# A nanobody against a PadR family regulator

The target is a PadR family transcriptional regulator from Salinirubellus salinus, or possibly one domain of it. The binding site centres on a helix bearing both acidic and hydrophobic side chains, with neighbouring strands and loops. Structures and binding outcomes here are all computer predictions, with nothing measured.

Target sequence: MHNLSSFQRDLLITVAGMGPISGTEIKDHIEERWGEEVNHSRLYPNLEDLAMMNLIRINKNTGGRHNHYSVMPMGERNITSYREWESNHLDEEEDAEREENDEIE

Starting nanobody: QVQLVESGGGLVQPGGSLRLSCAASGSISRFSVMGWYRQAPGEQRESVASMKSNGKTYYADSVKGRFTISRDNAKNTVALQMNSLKPEDTAVYYCHALRQRGDTIDEYWGQGTQVTVSS

In silico complex, binder last:
Amino acid sequence: MHNLSSFQRDLLITVAGMGPISGTEIKDHIEERWGEEVNHSRLYPNLEDLAMMNLIRINKNTGGRHNHYSVMPMGERNITSYREWESNHLDEEEDAEREENDEIE
Amino acid sequence: QVQLVESGGGLVQPGGSLRLSCAASGSISRFSVMGWYRQAPGEQRESVASMKSNGKTYYADSVKGRFTISRDNAKNTVALQMNSLKPEDTAVYYCHALRQRGDTIDEYWGQGTQVTVSS
């Protein structure tokens, strides 16, 4: 399993939840979440890294418009594995659900 | 127009070695990533090994320690040295490259070369 930075994990989840999604749409979503600008020199190399790791696929656009990105099965498994890791570390799921669900969302 | 051409596939016994090579033709641009994917019958195509132009590498867990990727940026070539081959490595291997172009990542694929590991 590849280790992801926090930024890469947010990118992967964004693609999984909103895909097929363009780079500009990903950028807008991440900027809204983080409250700060995300430039090309950070965004696109990290999307490349996710593709290199077989976590997302790059969907070609023959009309010269923006690429779209979709999650790969390995990307879905990566997300699931991380959520399970979270659940295991929050092994008091019942207590966390009672206390944290009101705060998280 | 960019064309990726693979060579070096074939039939080999378990424990053997093969070296795959790939050259880009018609390209004048440097690729940000060059690497290799494989696809076995009934499975999805998966990344095997990749290298960025700055030398950073990625390997699938299943090949780590057995496969070595190398790259010549000046010649736009990439090679995959495959050692200690197993029947599970049997697949069509595709040369793959990425090029960043503004708001776009261009993706290029070779035609594929068969690697068969069988006694």

Residues are numbered sequentially along each chain, without an antibody numbering scheme. Each round makes one replacement in the nanobody and is compared with the running best, initially the starting design.

## The CDR loops and the central helix

Round 1 puts aspartate in place of Ile105 in CDR3. The isoleucine lies against the target's Tyr44, Glu48 and Ile58, and its backbone hydrogen bonds to Asn67. By the model, the variant is far less likely to bind, and it is dropped. No reliable arrangement emerges, plausibly because a carboxylate suits neither a hydrophobic patch nor the nearby glutamate.

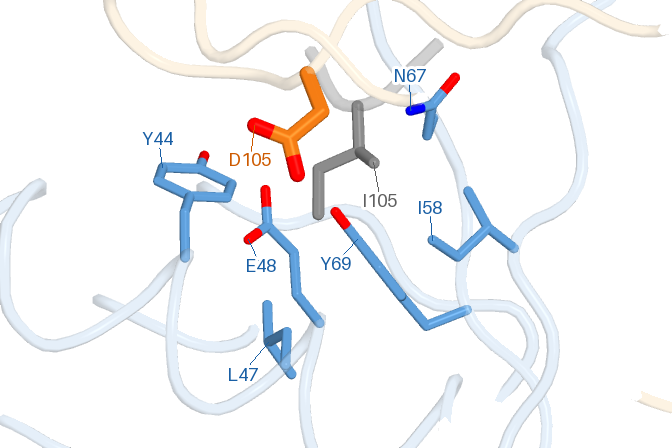
Aspartate in place of Ile105 near the target's Tyr44, Glu48 and Ile58, with the old side chain gray, the new one orange and target residues blue. Throughout, dashed lines are the polar contacts of just the one model drawn; the text counts only contacts that most of the models share.

Round 2 tries arginine in place of Lys52 in CDR2, which forms a salt bridge with the target's Asp49 and touches Met52. The model rates binding more likely, and this becomes the running best. Arginine keeps those partners, extends the salt bridging to Glu48, and rests on Pro45 while hydrogen bonding to its backbone. Its broad guanidinium group probably spans the acidic pair better than lysine's amine.

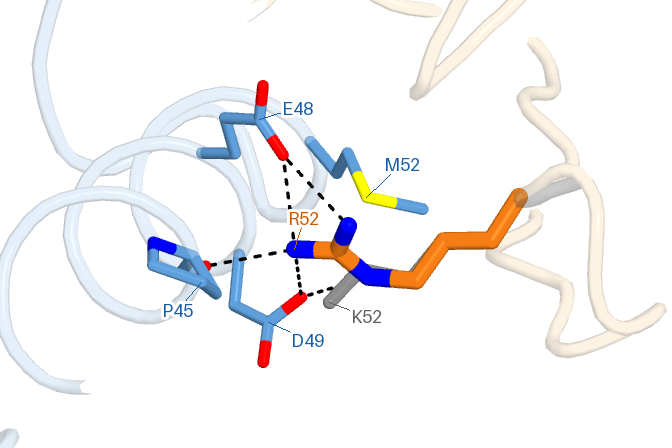
Arginine in place of Lys52, with the target's Pro45, Glu48, Asp49 and Met52.

Round 3 has isoleucine in place of Ser32, a CDR1 residue that hydrogen bonds to the target's Glu48. Predicted binding becomes much less likely, so serine stays. The model cannot place this variant with confidence. Bulk without a hydroxyl presumably fits poorly beside the carboxylate.

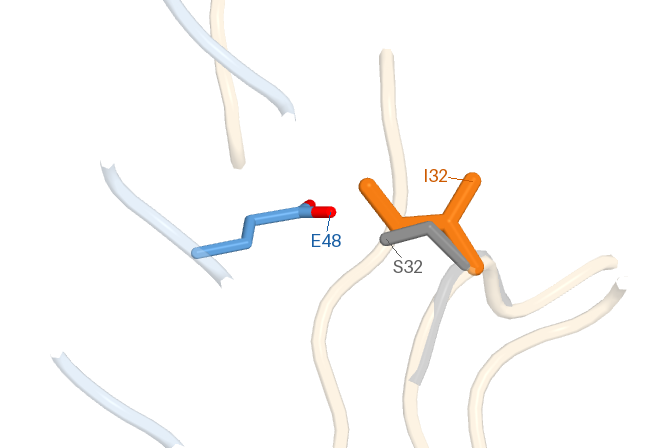
Isoleucine in place of Ser32, overlaid on the earlier pose beside the target's Glu48.

Round 4 brings phenylalanine in place of Tyr58 in CDR2, whose ring sits against the target's Met52 and Met53. This design is more likely to bind, by the model, and takes over as the running best. The new ring keeps the methionines and also meets Asp49. Tyrosine's starting hydrogen bond to Asp49 is already absent before this round, so shedding the hydroxyl may cost little and allow closer packing.

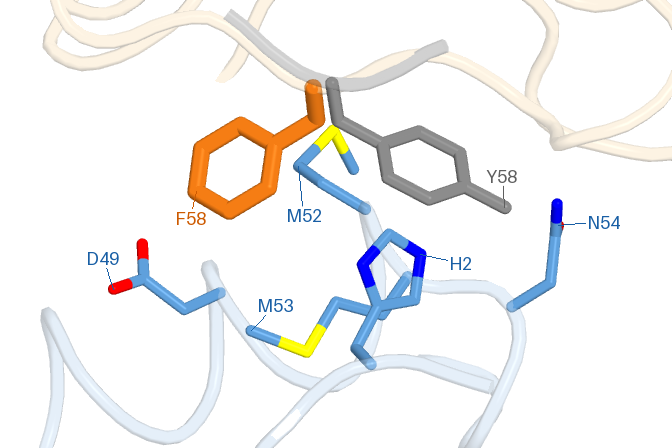
Phenylalanine in place of Tyr58, with the target's Asp49, Met52 and Met53.

## CDR3 and the loop around the target's Asn67

Round 5 tests aspartate in place of Thr104, which hydrogen bonds to the backbone of the target's Arg65. The modelled likelihood of binding rises, and the replacement is carried forward. Aspartate settles against the target's Asn67, hydrogen bonding to its backbone and side chain and to Tyr69. This network seems to outweigh contacts lost elsewhere, including that of the nanobody's Asp61 with the target's Met1.

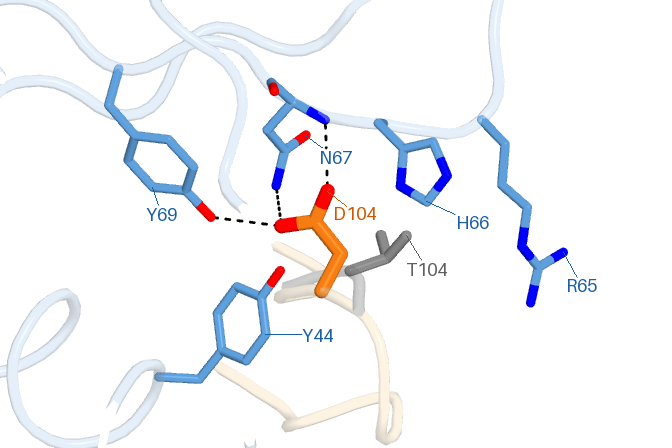
Aspartate in place of Thr104, with the target's Arg65, Asn67 and Tyr69.

Round 6 sets serine in place of Asp103. The aspartate forms a salt bridge with the target's Arg65, touches His66 and hydrogen bonds through its backbone to Tyr44. The model finds binding far less likely, and aspartate is retained. The nanobody shifts, leaving serine just grazing the target's Asn59, which suggests that the charge helps anchor CDR3.

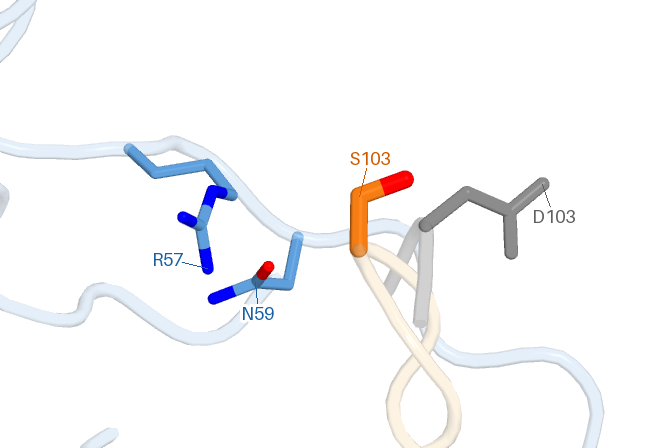
Serine in place of Asp103 near the target's Arg57 and Asn59, with the old binder overlaid on the new pose.

Round 7 uses tyrosine in place of Glu107, which only brushes the target's Ile58. The variant is much less likely to bind in the model and is discarded. Tyrosine reaches the target's Ile58 and Asn67 and hydrogen bonds to Tyr69, but the pose moves. The nanobody's Ser32 and Arg52 lose their bonds to the target's Glu48, so the ring may gain its contacts at the expense of more useful ones.

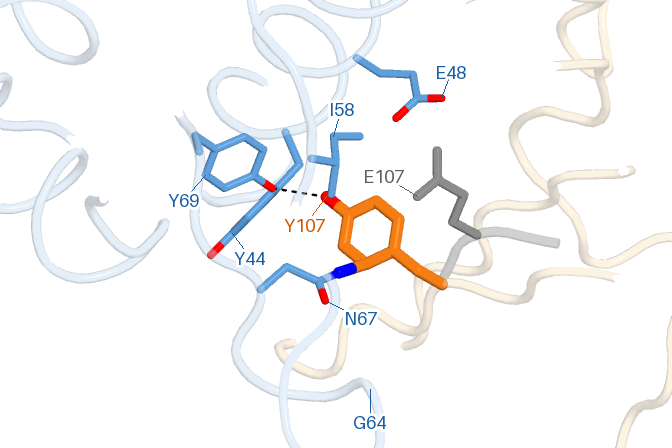
Tyrosine in place of Glu107, with the target's Ile58, Asn67 and Tyr69.

Round 8 places phenylalanine in place of Asp104, the hydrogen-bonding partner of the target's Asn67 and Tyr69. Binding is predicted to be less likely, so the running best stands. The ring leans on the target's Arg65 and His66 instead, apparently a poor trade for the polar network.

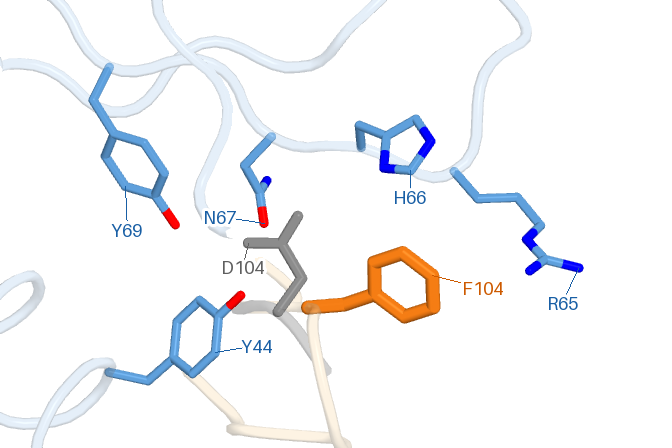
Phenylalanine in place of Asp104, with the target's Arg65, His66, Asn67 and Tyr69.

## Along the helix and around its edges

Round 9 introduces valine in place of Phe58, which covers the target's Asp49, Met52 and Met53. The computed chance of binding falls sharply, and phenylalanine remains. In a shifted pose, valine meets the target's Glu25, while the nanobody's Tyr37, Ser47 and His96 come away from Met52. Valine may be too small to hold the methionine patch.

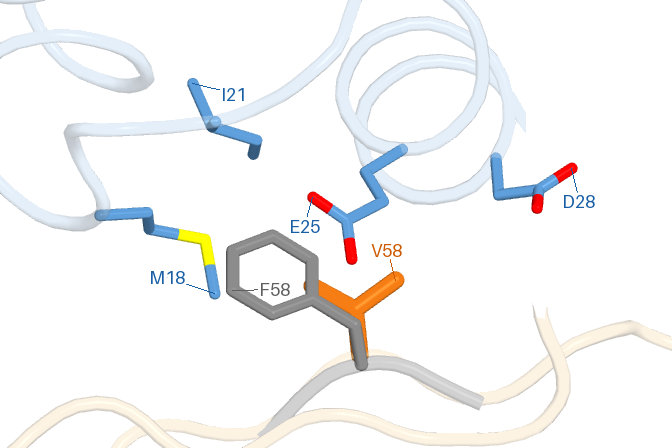
Valine in place of Phe58 near the target's Met18, Ile21 and Glu25, with the old binder overlaid on the new pose.

Round 10 takes lysine in place of Arg99, a CDR3 residue with no lasting target contact. The model sees binding as about equally likely, and arginine is kept. Lysine finds no steady partner either, which probably explains the tie.

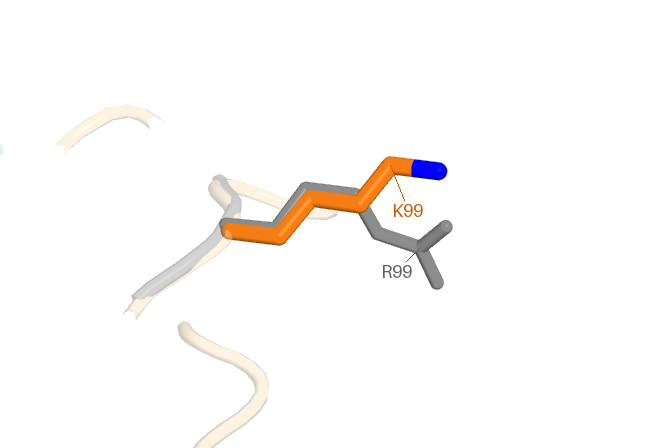
Lysine in place of Arg99, with no target residue close enough to draw.

Round 11 puts valine in place of Asp103, the residue engaging the target's Tyr44, Arg65 and His66. By the model, this variant is far less likely to bind, and it is set aside. Its position on the target is uncertain. Polar serine and nonpolar valine both do badly here, pointing to the missing charge.

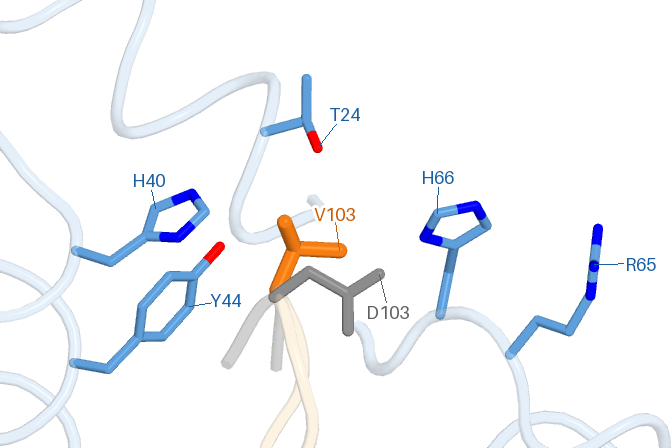
Valine in place of Asp103, with the target's Tyr44, Arg65 and His66.

Round 12 tries methionine in place of Arg52, which contacts the target's Pro45 and forms salt bridges with Glu48 and Asp49. Modelled binding is much less likely, so arginine stays. No dependable complex is predicted, suggesting that a long side chain is not enough without positive charge.

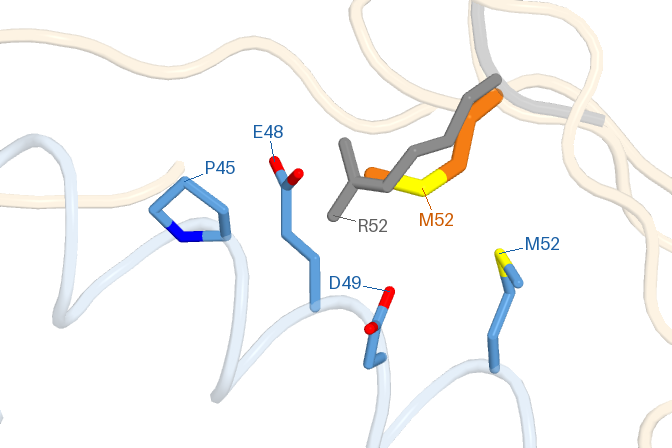
Methionine in place of Arg52, with the target's Pro45, Glu48 and Asp49.

Round 13 has aspartate in place of Gly102, whose backbone hydrogen bonds to the target's His40. The predicted likelihood of binding hardly moves, and glycine is retained. The bond survives, presumably because it needs no particular side chain.

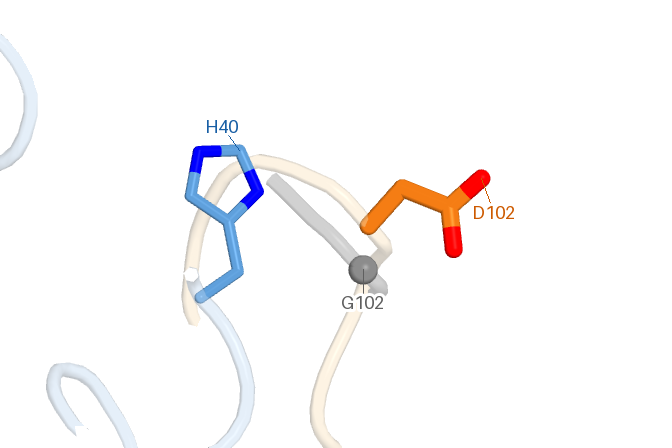
Aspartate in place of Gly102, beside the target's His40.

## The patch around the target's Tyr44

Round 14 tests methionine in place of Ile105, which now nestles among the target's Tyr44, Glu48, Ile58 and Tyr69, with a backbone bond to Asn67. The model judges it less likely to bind, and it is not kept. Methionine preserves these contacts except Ile58. Its flexible, unbranched chain may steady the loop less well.

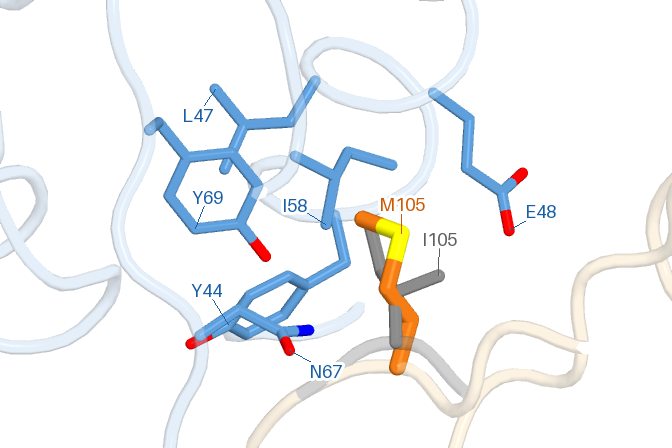
Methionine in place of Ile105, with the target's Tyr44, Glu48, Ile58 and Tyr69.

Round 15 brings valine in place of Ile105, in that same patch. The variant is about as likely to bind, by the model, and isoleucine stays. Valine keeps the target's Tyr44, Glu48 and Asn67 but misses Ile58 and Tyr69. Losing Ile58 therefore hardly explains methionine's result; the branching near the backbone that valine shares with isoleucine may matter more.

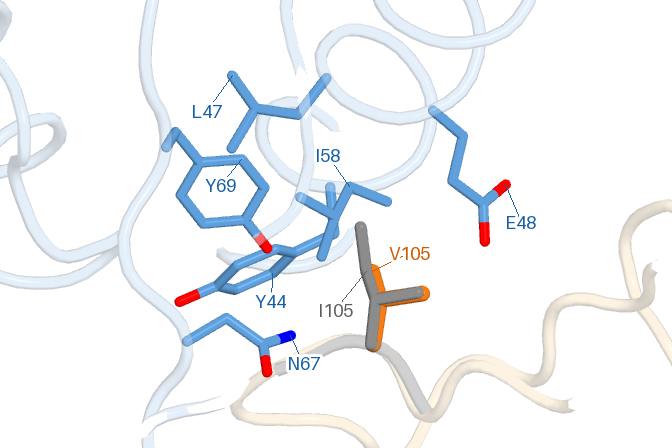
Valine in place of Ile105, with the target's Tyr44, Glu48, Ile58 and Tyr69.

## CDR2 over the target's methionines

Round 16 sets arginine in place of Phe58, the ring over the target's Asp49, Met52 and Met53. The model makes binding far less likely, and the replacement is dropped. Arginine touches Met53 and forms a salt bridge with Asp49, but leaves Met52, and the nanobody's Lys56 loses its own bridge to Asp49. It seems to give up ring packing merely to compete with a neighbour.

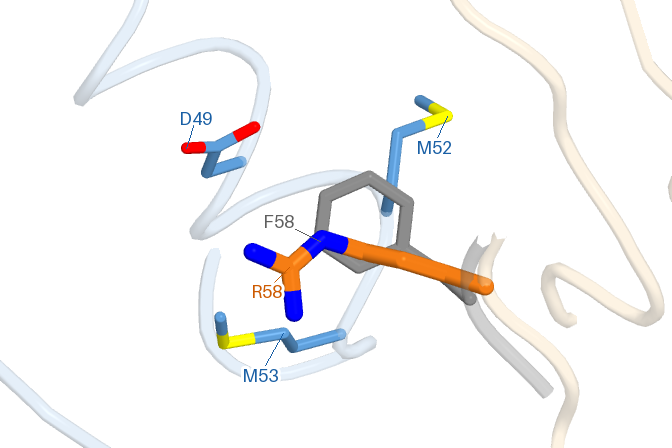
Arginine in place of Phe58, with the target's Asp49, Met52 and Met53.

Round 17 uses leucine in place of Phe58, against the same target residues. Predicted binding is much less likely, leaving the running best unchanged. The model settles on no trustworthy placement. Hydrophobicity alone appears insufficient without a flat ring.

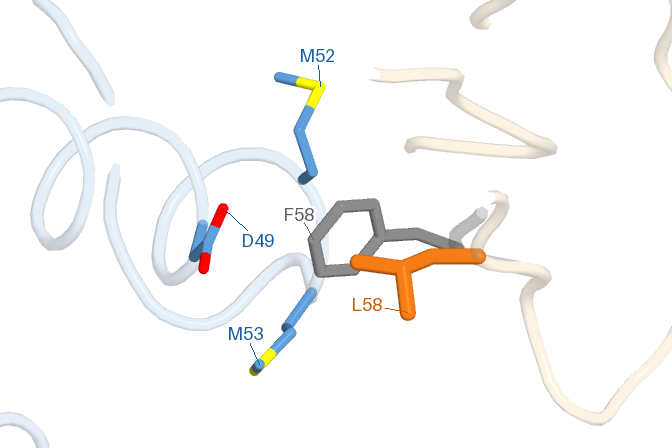
Leucine in place of Phe58, overlaid on the earlier pose with the target's Asp49, Met52 and Met53.

Round 18 puts proline in place of Phe58, again facing the target's methionines. This variant is far less likely to bind, by the model, and is discarded. No convincing pose results. Proline lacks the aromatic surface and may also distort the nanobody's strand.

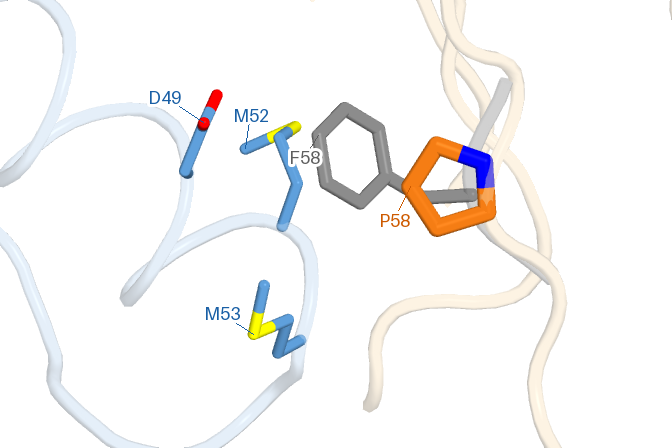
Proline in place of Phe58, overlaid on the earlier pose with the target's Asp49, Met52 and Met53.

## The resulting interface

The best design overall comes from round 5 and carries arginine in place of Lys52, phenylalanine in place of Tyr58 and aspartate in place of Thr104. The model is confident in its interface and rates it far more likely to bind than the starting nanobody.

Final nanobody: QVQLVESGGGLVQPGGSLRLSCAASGSISRFSVMGWYRQAPGEQRESVASMRSNGKTFYADSVKGRFTISRDNAKNTVALQMNSLKPEDTAVYYCHALRQRGDDIDEYWGQGTQVTVSS

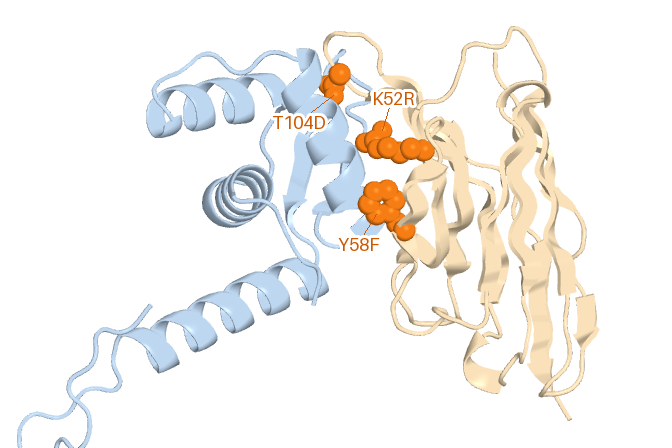
The whole final complex, with the target pale blue, the nanobody pale orange and side chains that differ from the start as orange spheres.

At the target's acidic Glu48 and Asp49, the predictions favor arginine at nanobody position 52, with the small, polar Ser32 alongside. Over the target's Met52 and Met53, they favor an aromatic ring at position 58, phenylalanine ahead of tyrosine. In CDR3, they prefer aspartate at 103 for the target's Arg65, aspartate at 104 for its Asn67 and Tyr69, and isoleucine or valine at 105 against its Tyr44. Nanobody positions 99 and 102 each tolerate the replacement tried.

The predictions argue against removing the charge at nanobody position 52 or 103, losing the ring at 58, or putting a bulky hydrophobic residue at 32 or 104. They also disfavor aspartate or methionine at 105, and tyrosine at 107, whose added contacts come with a displaced pose.